A lone tryptophan sits in a loop at one end of the binding site on this N-acetyltransferase from Actinomycetes. From there the site runs across a loop containing a cysteine and an aspartate to a short helix with both acidic and basic side chains.

Target sequence: MSAAAAPAPPPVVLAPMTDGHAEAVLEIYRLGIATGDATFETAPPSWDRFTATRLPEHRWVALDPDRGTVLGWVACGAVSDRCVYAGVVEHSVYVHPDARGRGVGRLLLRRLIDSTERAGIWTIQSGIFPENVASLALHRSCGFRTVGVRERLGRHHDRWRDVVLLERRSPTIA

Starting binder, a 66-residue minibinder: LSKAEIRLMMRIAWRAKRAIARRMARSGGGDDSGSSNDDDDELYFILKQLQKFLVDLLDRIDAAEQ

All structures here were computer models of binder and target together, and all binding outcomes were predictions drawn from them, not measurements.

The binder laid two helices across the site. On the first, Trp14 hydrogen-bonded to the target's backbone at Ala52 and Arg54, while Ala25 reached the target's tryptophan, Trp122. The second ran from the target's Cys83 to its Ser46. Each candidate was made from, and compared with, the reference: the best design so far, initially the starting binder.

The first candidate changed binder methionine 10 to isoleucine and phenylalanine 45 to histidine. Met10 had rested on the target's Ala52, and Phe45 had grazed its Asp81. The candidate was predicted to bind worse. It yielded no reliable pose, so its contacts were unknown, and neither the branched isoleucine nor the more polar histidine could be blamed individually.

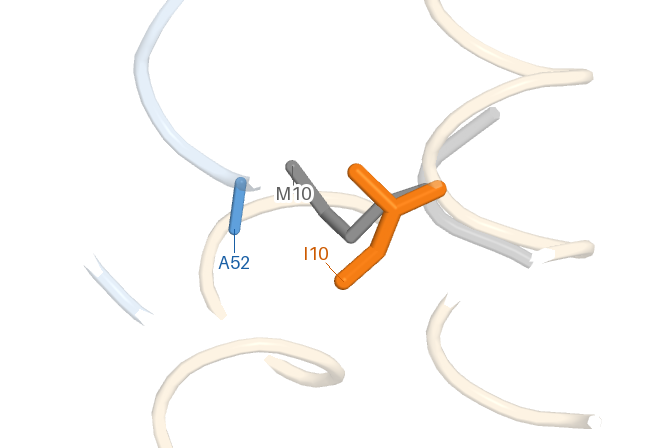
Methionine 10 to isoleucine beside target Ala52, with the old side chain gray, the new one orange and target residues blue. Only one of the repeated predictions is pictured each time, with dashes for its possible hydrogen bonds; the text counts only contacts that most of the models share.

Next came lysine 52 to tyrosine, in the binder's second helix, where the lysine had formed a salt bridge with target Asp81. The modelled interface deteriorated sharply, and the binder could not be placed with confidence. Losing the charge pair may have contributed, as may the difficulty of fitting a rigid ring where a flexible chain had been.

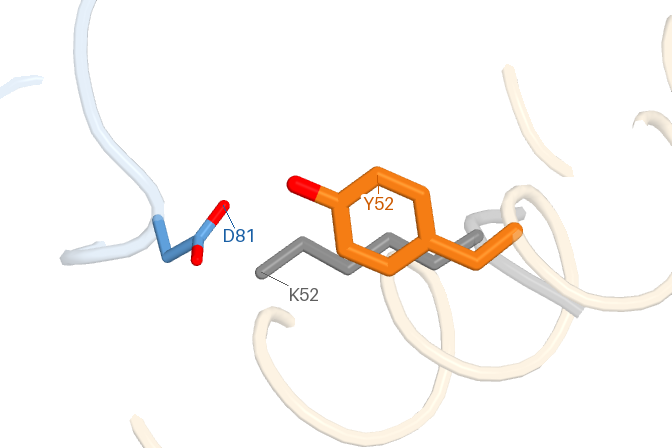
Lysine 52 to tyrosine, with target Asp81.

Tyrosine 44 to leucine was paired with valine 55 to glutamine. Tyr44 had lain across the target's Asp81, Arg82, Cys83 and Ala86, and Val55 against its Thr53. Predicted binding was far worse, with no dependable pose. Leucine probably could not cover the loop as a broad ring did, and glutamine made a nonpolar contact polar, but their effects were not separated.

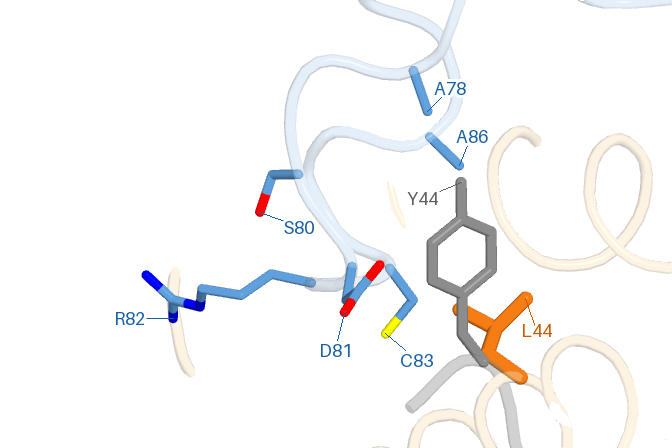
Tyrosine 44 to leucine, with target Ala78, Ser80, Asp81, Arg82, Cys83 and Ala86.

Two mutations in the first helix followed, lysine 3 to arginine and methionine 24 to tyrosine. Lys3 had made a salt bridge with target Asp48, and Met24 had touched target Cys83. The modelled interface improved, and this candidate became the reference. Arg3 kept the salt bridge, while Tyr24 reached Val84 as well as Cys83. Either arginine's broad charged group or tyrosine's wider surface might have accounted for the gain.

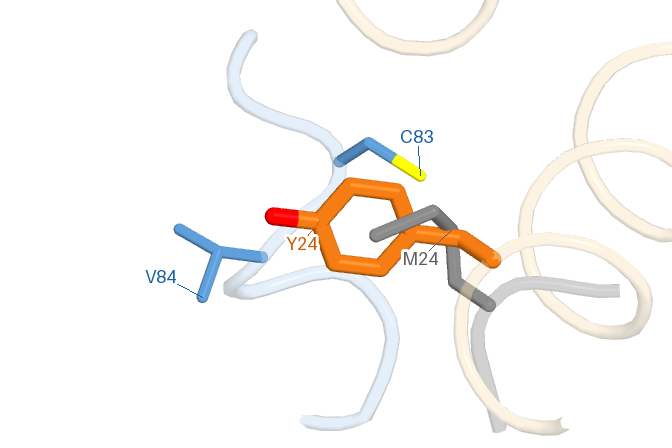
Methionine 24 to tyrosine by target Cys83 and Val84, with the old binder laid onto the new pose.

Methionine 10 to leucine altered only the binder residue resting on target Ala52. This candidate was predicted to bind far worse, and no trustworthy pose emerged. Both side chains are nonpolar and similar in size, which suggested that shape mattered here: leucine's fork may have fitted poorly where slender methionine could bend.

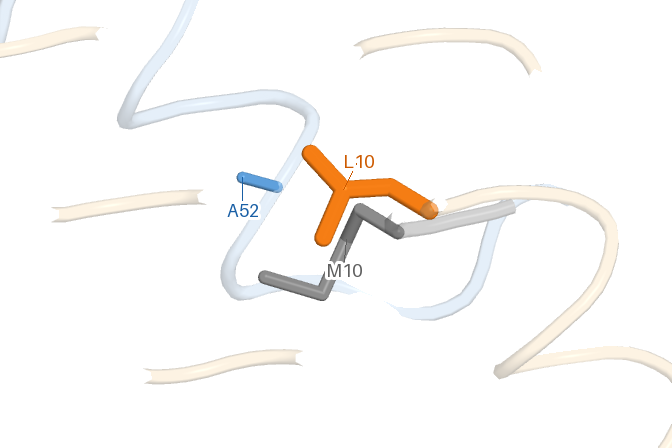
Methionine 10 to leucine, with target Ala52.

Isoleucine 20 to leucine concerned a first-helix residue that only brushed target Cys83. The modelled interface deteriorated. Leu20 stayed just as marginal, while binder Arg7 gained a hydrogen bond to target Thr51 and binder Arg15 a salt bridge to target Glu57. These contacts did not explain the decline.

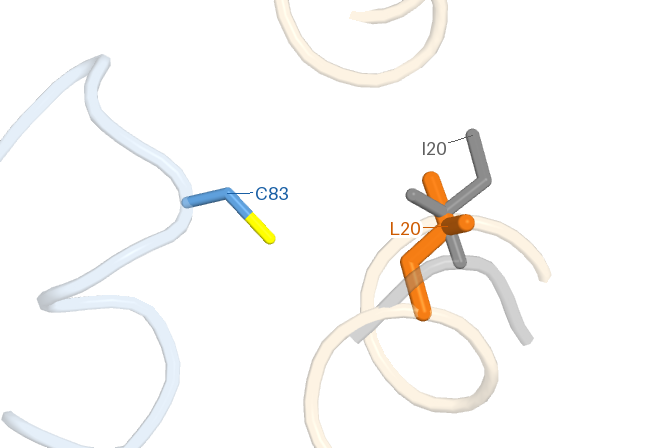
Isoleucine 20 to leucine, with target Cys83.

In the second helix, lysine 48 to phenylalanine replaced a residue that had leaned on target Asp81 without forming a salt bridge. The candidate was predicted to bind better and became the reference. Phe48 also lay on Asp81, binder Phe45 settled against the same aspartate, and binder Asp41 made closer contact with target Cys83. Rings probably covered this loop better than the mobile lysine had. The improvement came although Lys52 lost its salt bridge to Asp81, so that charge pair was not indispensable.

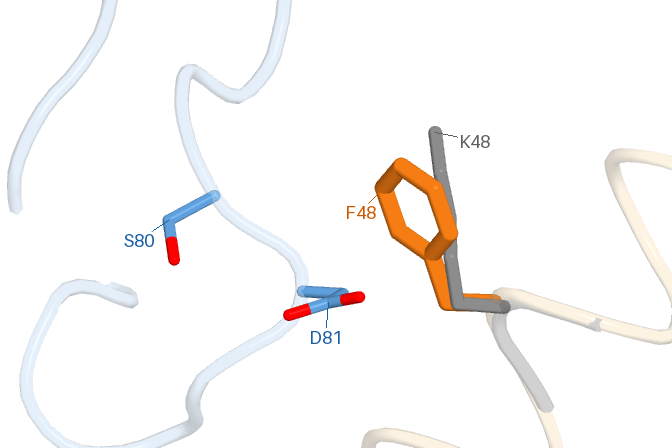
Lysine 48 to phenylalanine, with target Ser80 and Asp81.

Methionine 10 to valine again varied the side chain facing target Ala52. Predicted binding was about the same, and the reference stayed. Val10 kept the contact, binder Val55 joined it, and binder Gln51 hydrogen-bonded to the Ala52 backbone. Phe48 reached target Ala78, while Asp59 stopped resting on target Arg49. Perhaps valine was small enough to fit where larger branched residues were not, although those had been tested in earlier references.

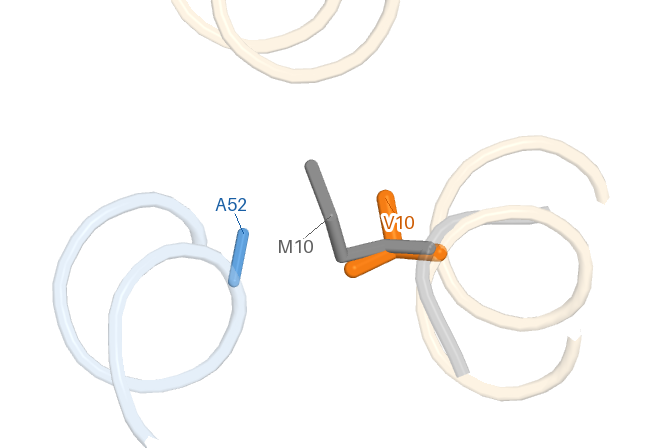
Methionine 10 to valine, with target Ala52.

Arginine 15 to lysine exchanged one positive residue for another at a first-helix position with no lasting target contact. The modelled interface was essentially unchanged, and the mutation was not kept. Lys15 made no stable contact either, which probably explained the indifference.

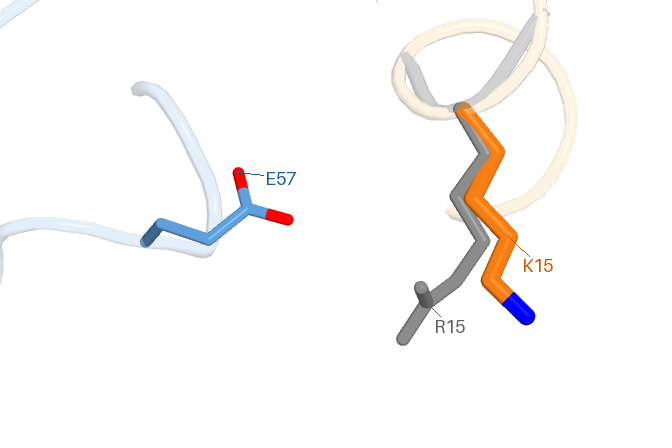
Arginine 15 to lysine, with target Glu57.

Arginine 3 to histidine changed a binder residue that had both rested on target Asp48 and formed a salt bridge with it. The prediction was for far worse binding. His3 still touched Asp48, but the salt bridge was gone, and binder Asp59 again lost its packing against target Arg49. Histidine is shorter than lysine or arginine and mostly neutral, so the aspartate appeared to need a long, positive partner.

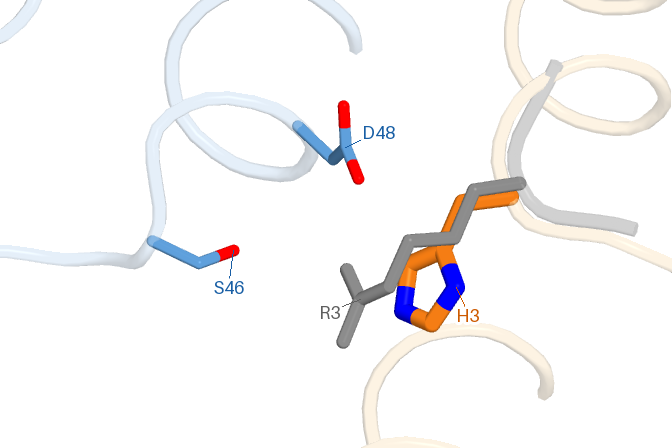
Arginine 3 to histidine, with target Ser46 and Asp48.

Alanine 21 to phenylalanine enlarged a first-helix residue that by now only skimmed the target's Cys83 and Ala86. The modelled interface improved, giving a new reference. Phe21 lay against the target's Ala86, Gly87, Gly120, Ile121 and Trp122. Glycines leave their backbone exposed, and the ring probably filled a shallow, largely nonpolar patch beyond alanine's reach. Elsewhere, Phe48 reached target Ser80 and Gln49 hydrogen-bonded to target Asp81, while Arg7 lost a salt bridge to target Asp19.

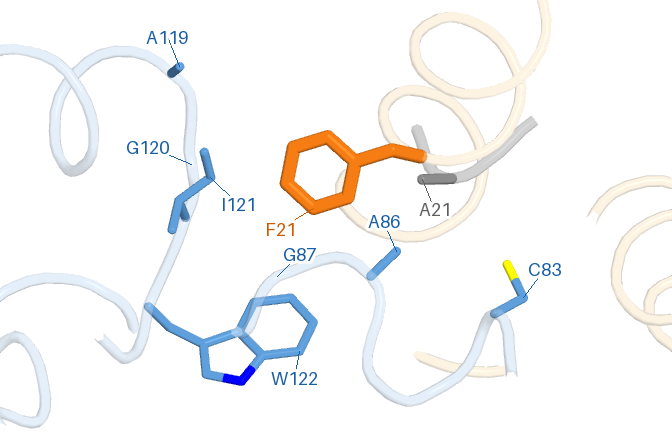
Alanine 21 to phenylalanine, with target Cys83, Ala86, Gly87, Ala119, Gly120, Ile121 and Trp122.

Phenylalanine 45 to tyrosine added a hydroxyl to a binder ring lying on target Asp81. Predicted binding held level, and the reference was retained. Tyr45 lay on the same aspartate without gaining a hydrogen bond, and binder Asp41 lost its hold on target Cys83. The shared ring seemed to be what this position contributed.

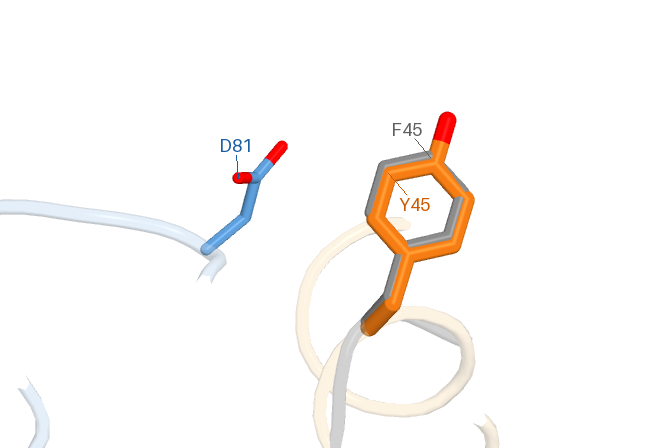
Phenylalanine 45 to tyrosine, with target Asp81.

Phenylalanine 21 to methionine put a flexible chain in place of the ring that had stretched from target Ala86 to Trp122. The candidate was predicted to bind worse. Met21 kept Ala86, Gly87 and Ile121 but missed Gly120 and Trp122. Other contacts shifted both ways, with Arg7 regaining target Asp19 and Gln49 losing its bond to target Asp81. Methionine was probably too narrow to cover the patch.

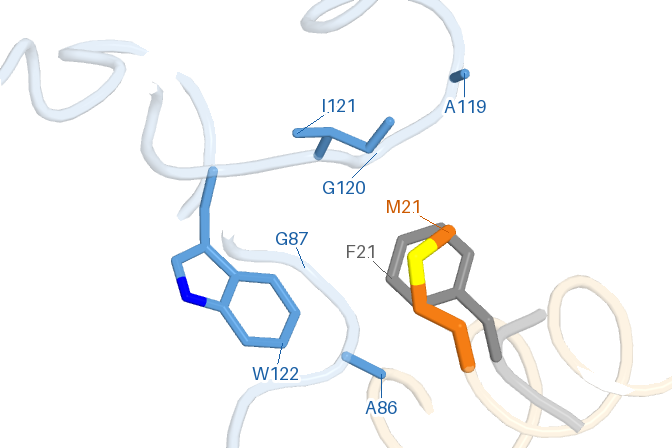
Phenylalanine 21 to methionine, with target Ala86, Gly87, Ala119, Gly120, Ile121 and Trp122.

Glycine 29 to arginine was combined with phenylalanine 45 to tyrosine. Gly29, in the binder's connecting loop, had had no regular target contact, and Phe45 had lain on target Asp81. The modelled interface neither improved nor deteriorated, so neither mutation was carried forward. Arg29 found no steady partner and Tyr45 stayed on Asp81, consistent with its neutral result alone.

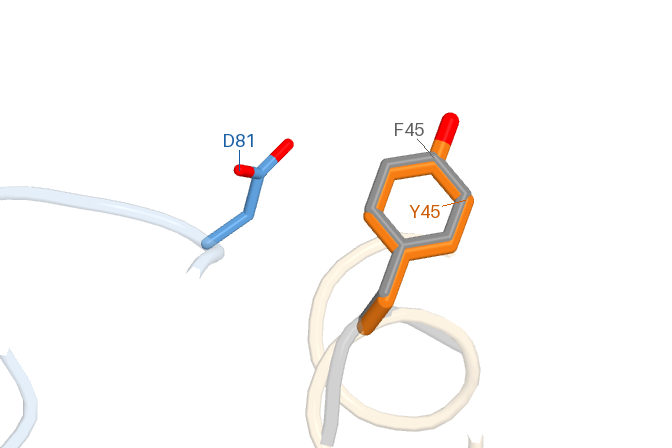
Phenylalanine 45 to tyrosine, one of this candidate's two mutations, with target Asp81.

Tyrosine 24 to methionine restored the starting residue where the binder's ring had touched the target's Cys83, Val84 and Trp122. Predicted binding was much the same, and tyrosine stayed in the reference. Met24 touched only Trp122. With Phe21 now alongside, the wider coverage seemed dispensable. This hinted that Arg3 had mattered in the earlier paired gain, but the changed surroundings left the question open.

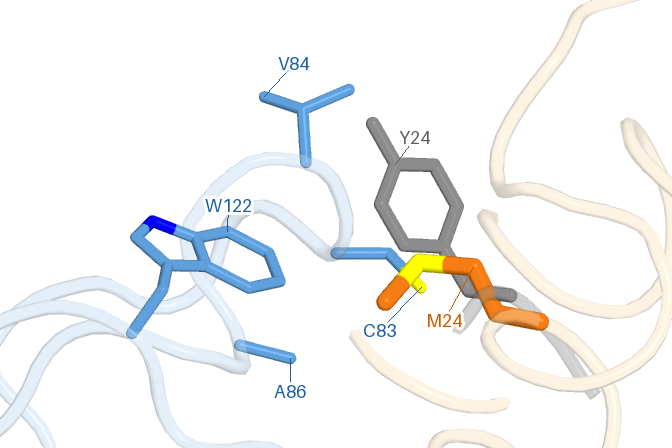
Tyrosine 24 to methionine, with target Cys83, Val84, Ala86 and Trp122.

Phenylalanine 21 to leucine came with tyrosine 24 to phenylalanine. Phe21 had covered the target patch from Ala86 to Trp122, and Tyr24 had touched Cys83, Val84 and Trp122. The modelled interface deteriorated greatly. Leu21 lost Gly87 and Trp122, Phe24 lost Cys83, and binder Arg7 no longer rested on target Asp48. The single mutations made position 21 the likelier cause, though this pair could not establish it.

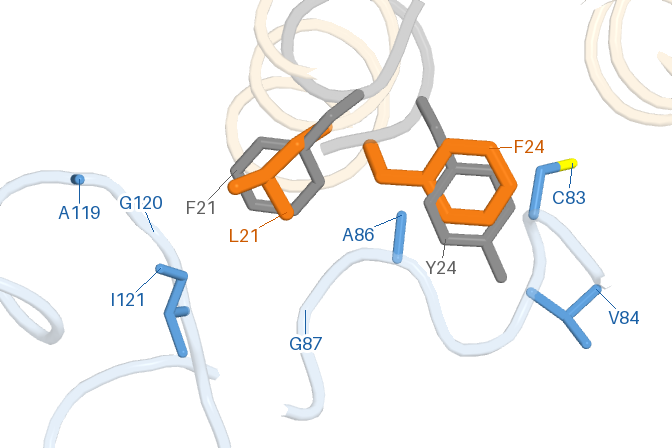
Phenylalanine 21 to leucine and tyrosine 24 to phenylalanine, with target Cys83, Val84, Ala86, Gly87, Ala119, Gly120 and Ile121.

The best design overall carried lysine 3 to arginine, alanine 21 to phenylalanine, methionine 24 to tyrosine and lysine 48 to phenylalanine. It was predicted to bind far better than the starting binder, and its interface was modelled with confidence.

Final sequence: LSRAEIRLMMRIAWRAKRAIFRRYARSGGGDDSGSSNDDDDELYFILFQLQKFLVDLLDRIDAAEQ

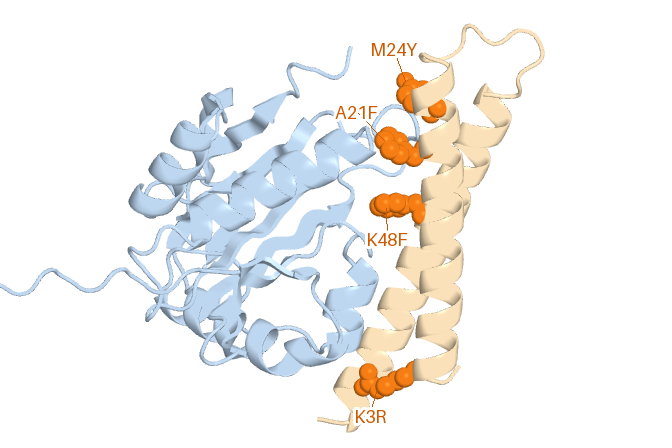
The whole final complex, with the target pale blue, the binder pale orange and side chains that differ from the start as orange spheres.

For this target, the predictions favored aromatic rings over the loops and complementary charges at the short helix. Binder position 21 did best with phenylalanine, reaching across the target's glycines to Trp122. Around target Asp81, they favored phenylalanine over lysine at binder position 48 and accepted phenylalanine or tyrosine at 45. Tyr44 covered the same loop, though it was never changed alone. Position 3 called for a long, positive side chain facing target Asp48, and position 10 for methionine or compact valine against target Ala52.

Binder Trp14 remained on the target's Ala52 to Pro56 stretch, and the final model paired binder Arg7, Arg18 and Asp59 with target Asp48, Glu57 and Arg49, respectively, but none of these was varied. Positions 15, 24 and 29 tolerated the substitutions tried there in neutral candidates. The predictions argued against histidine at 3, leucine at 10 or 20, tyrosine at 52, and giving up the ring at 21.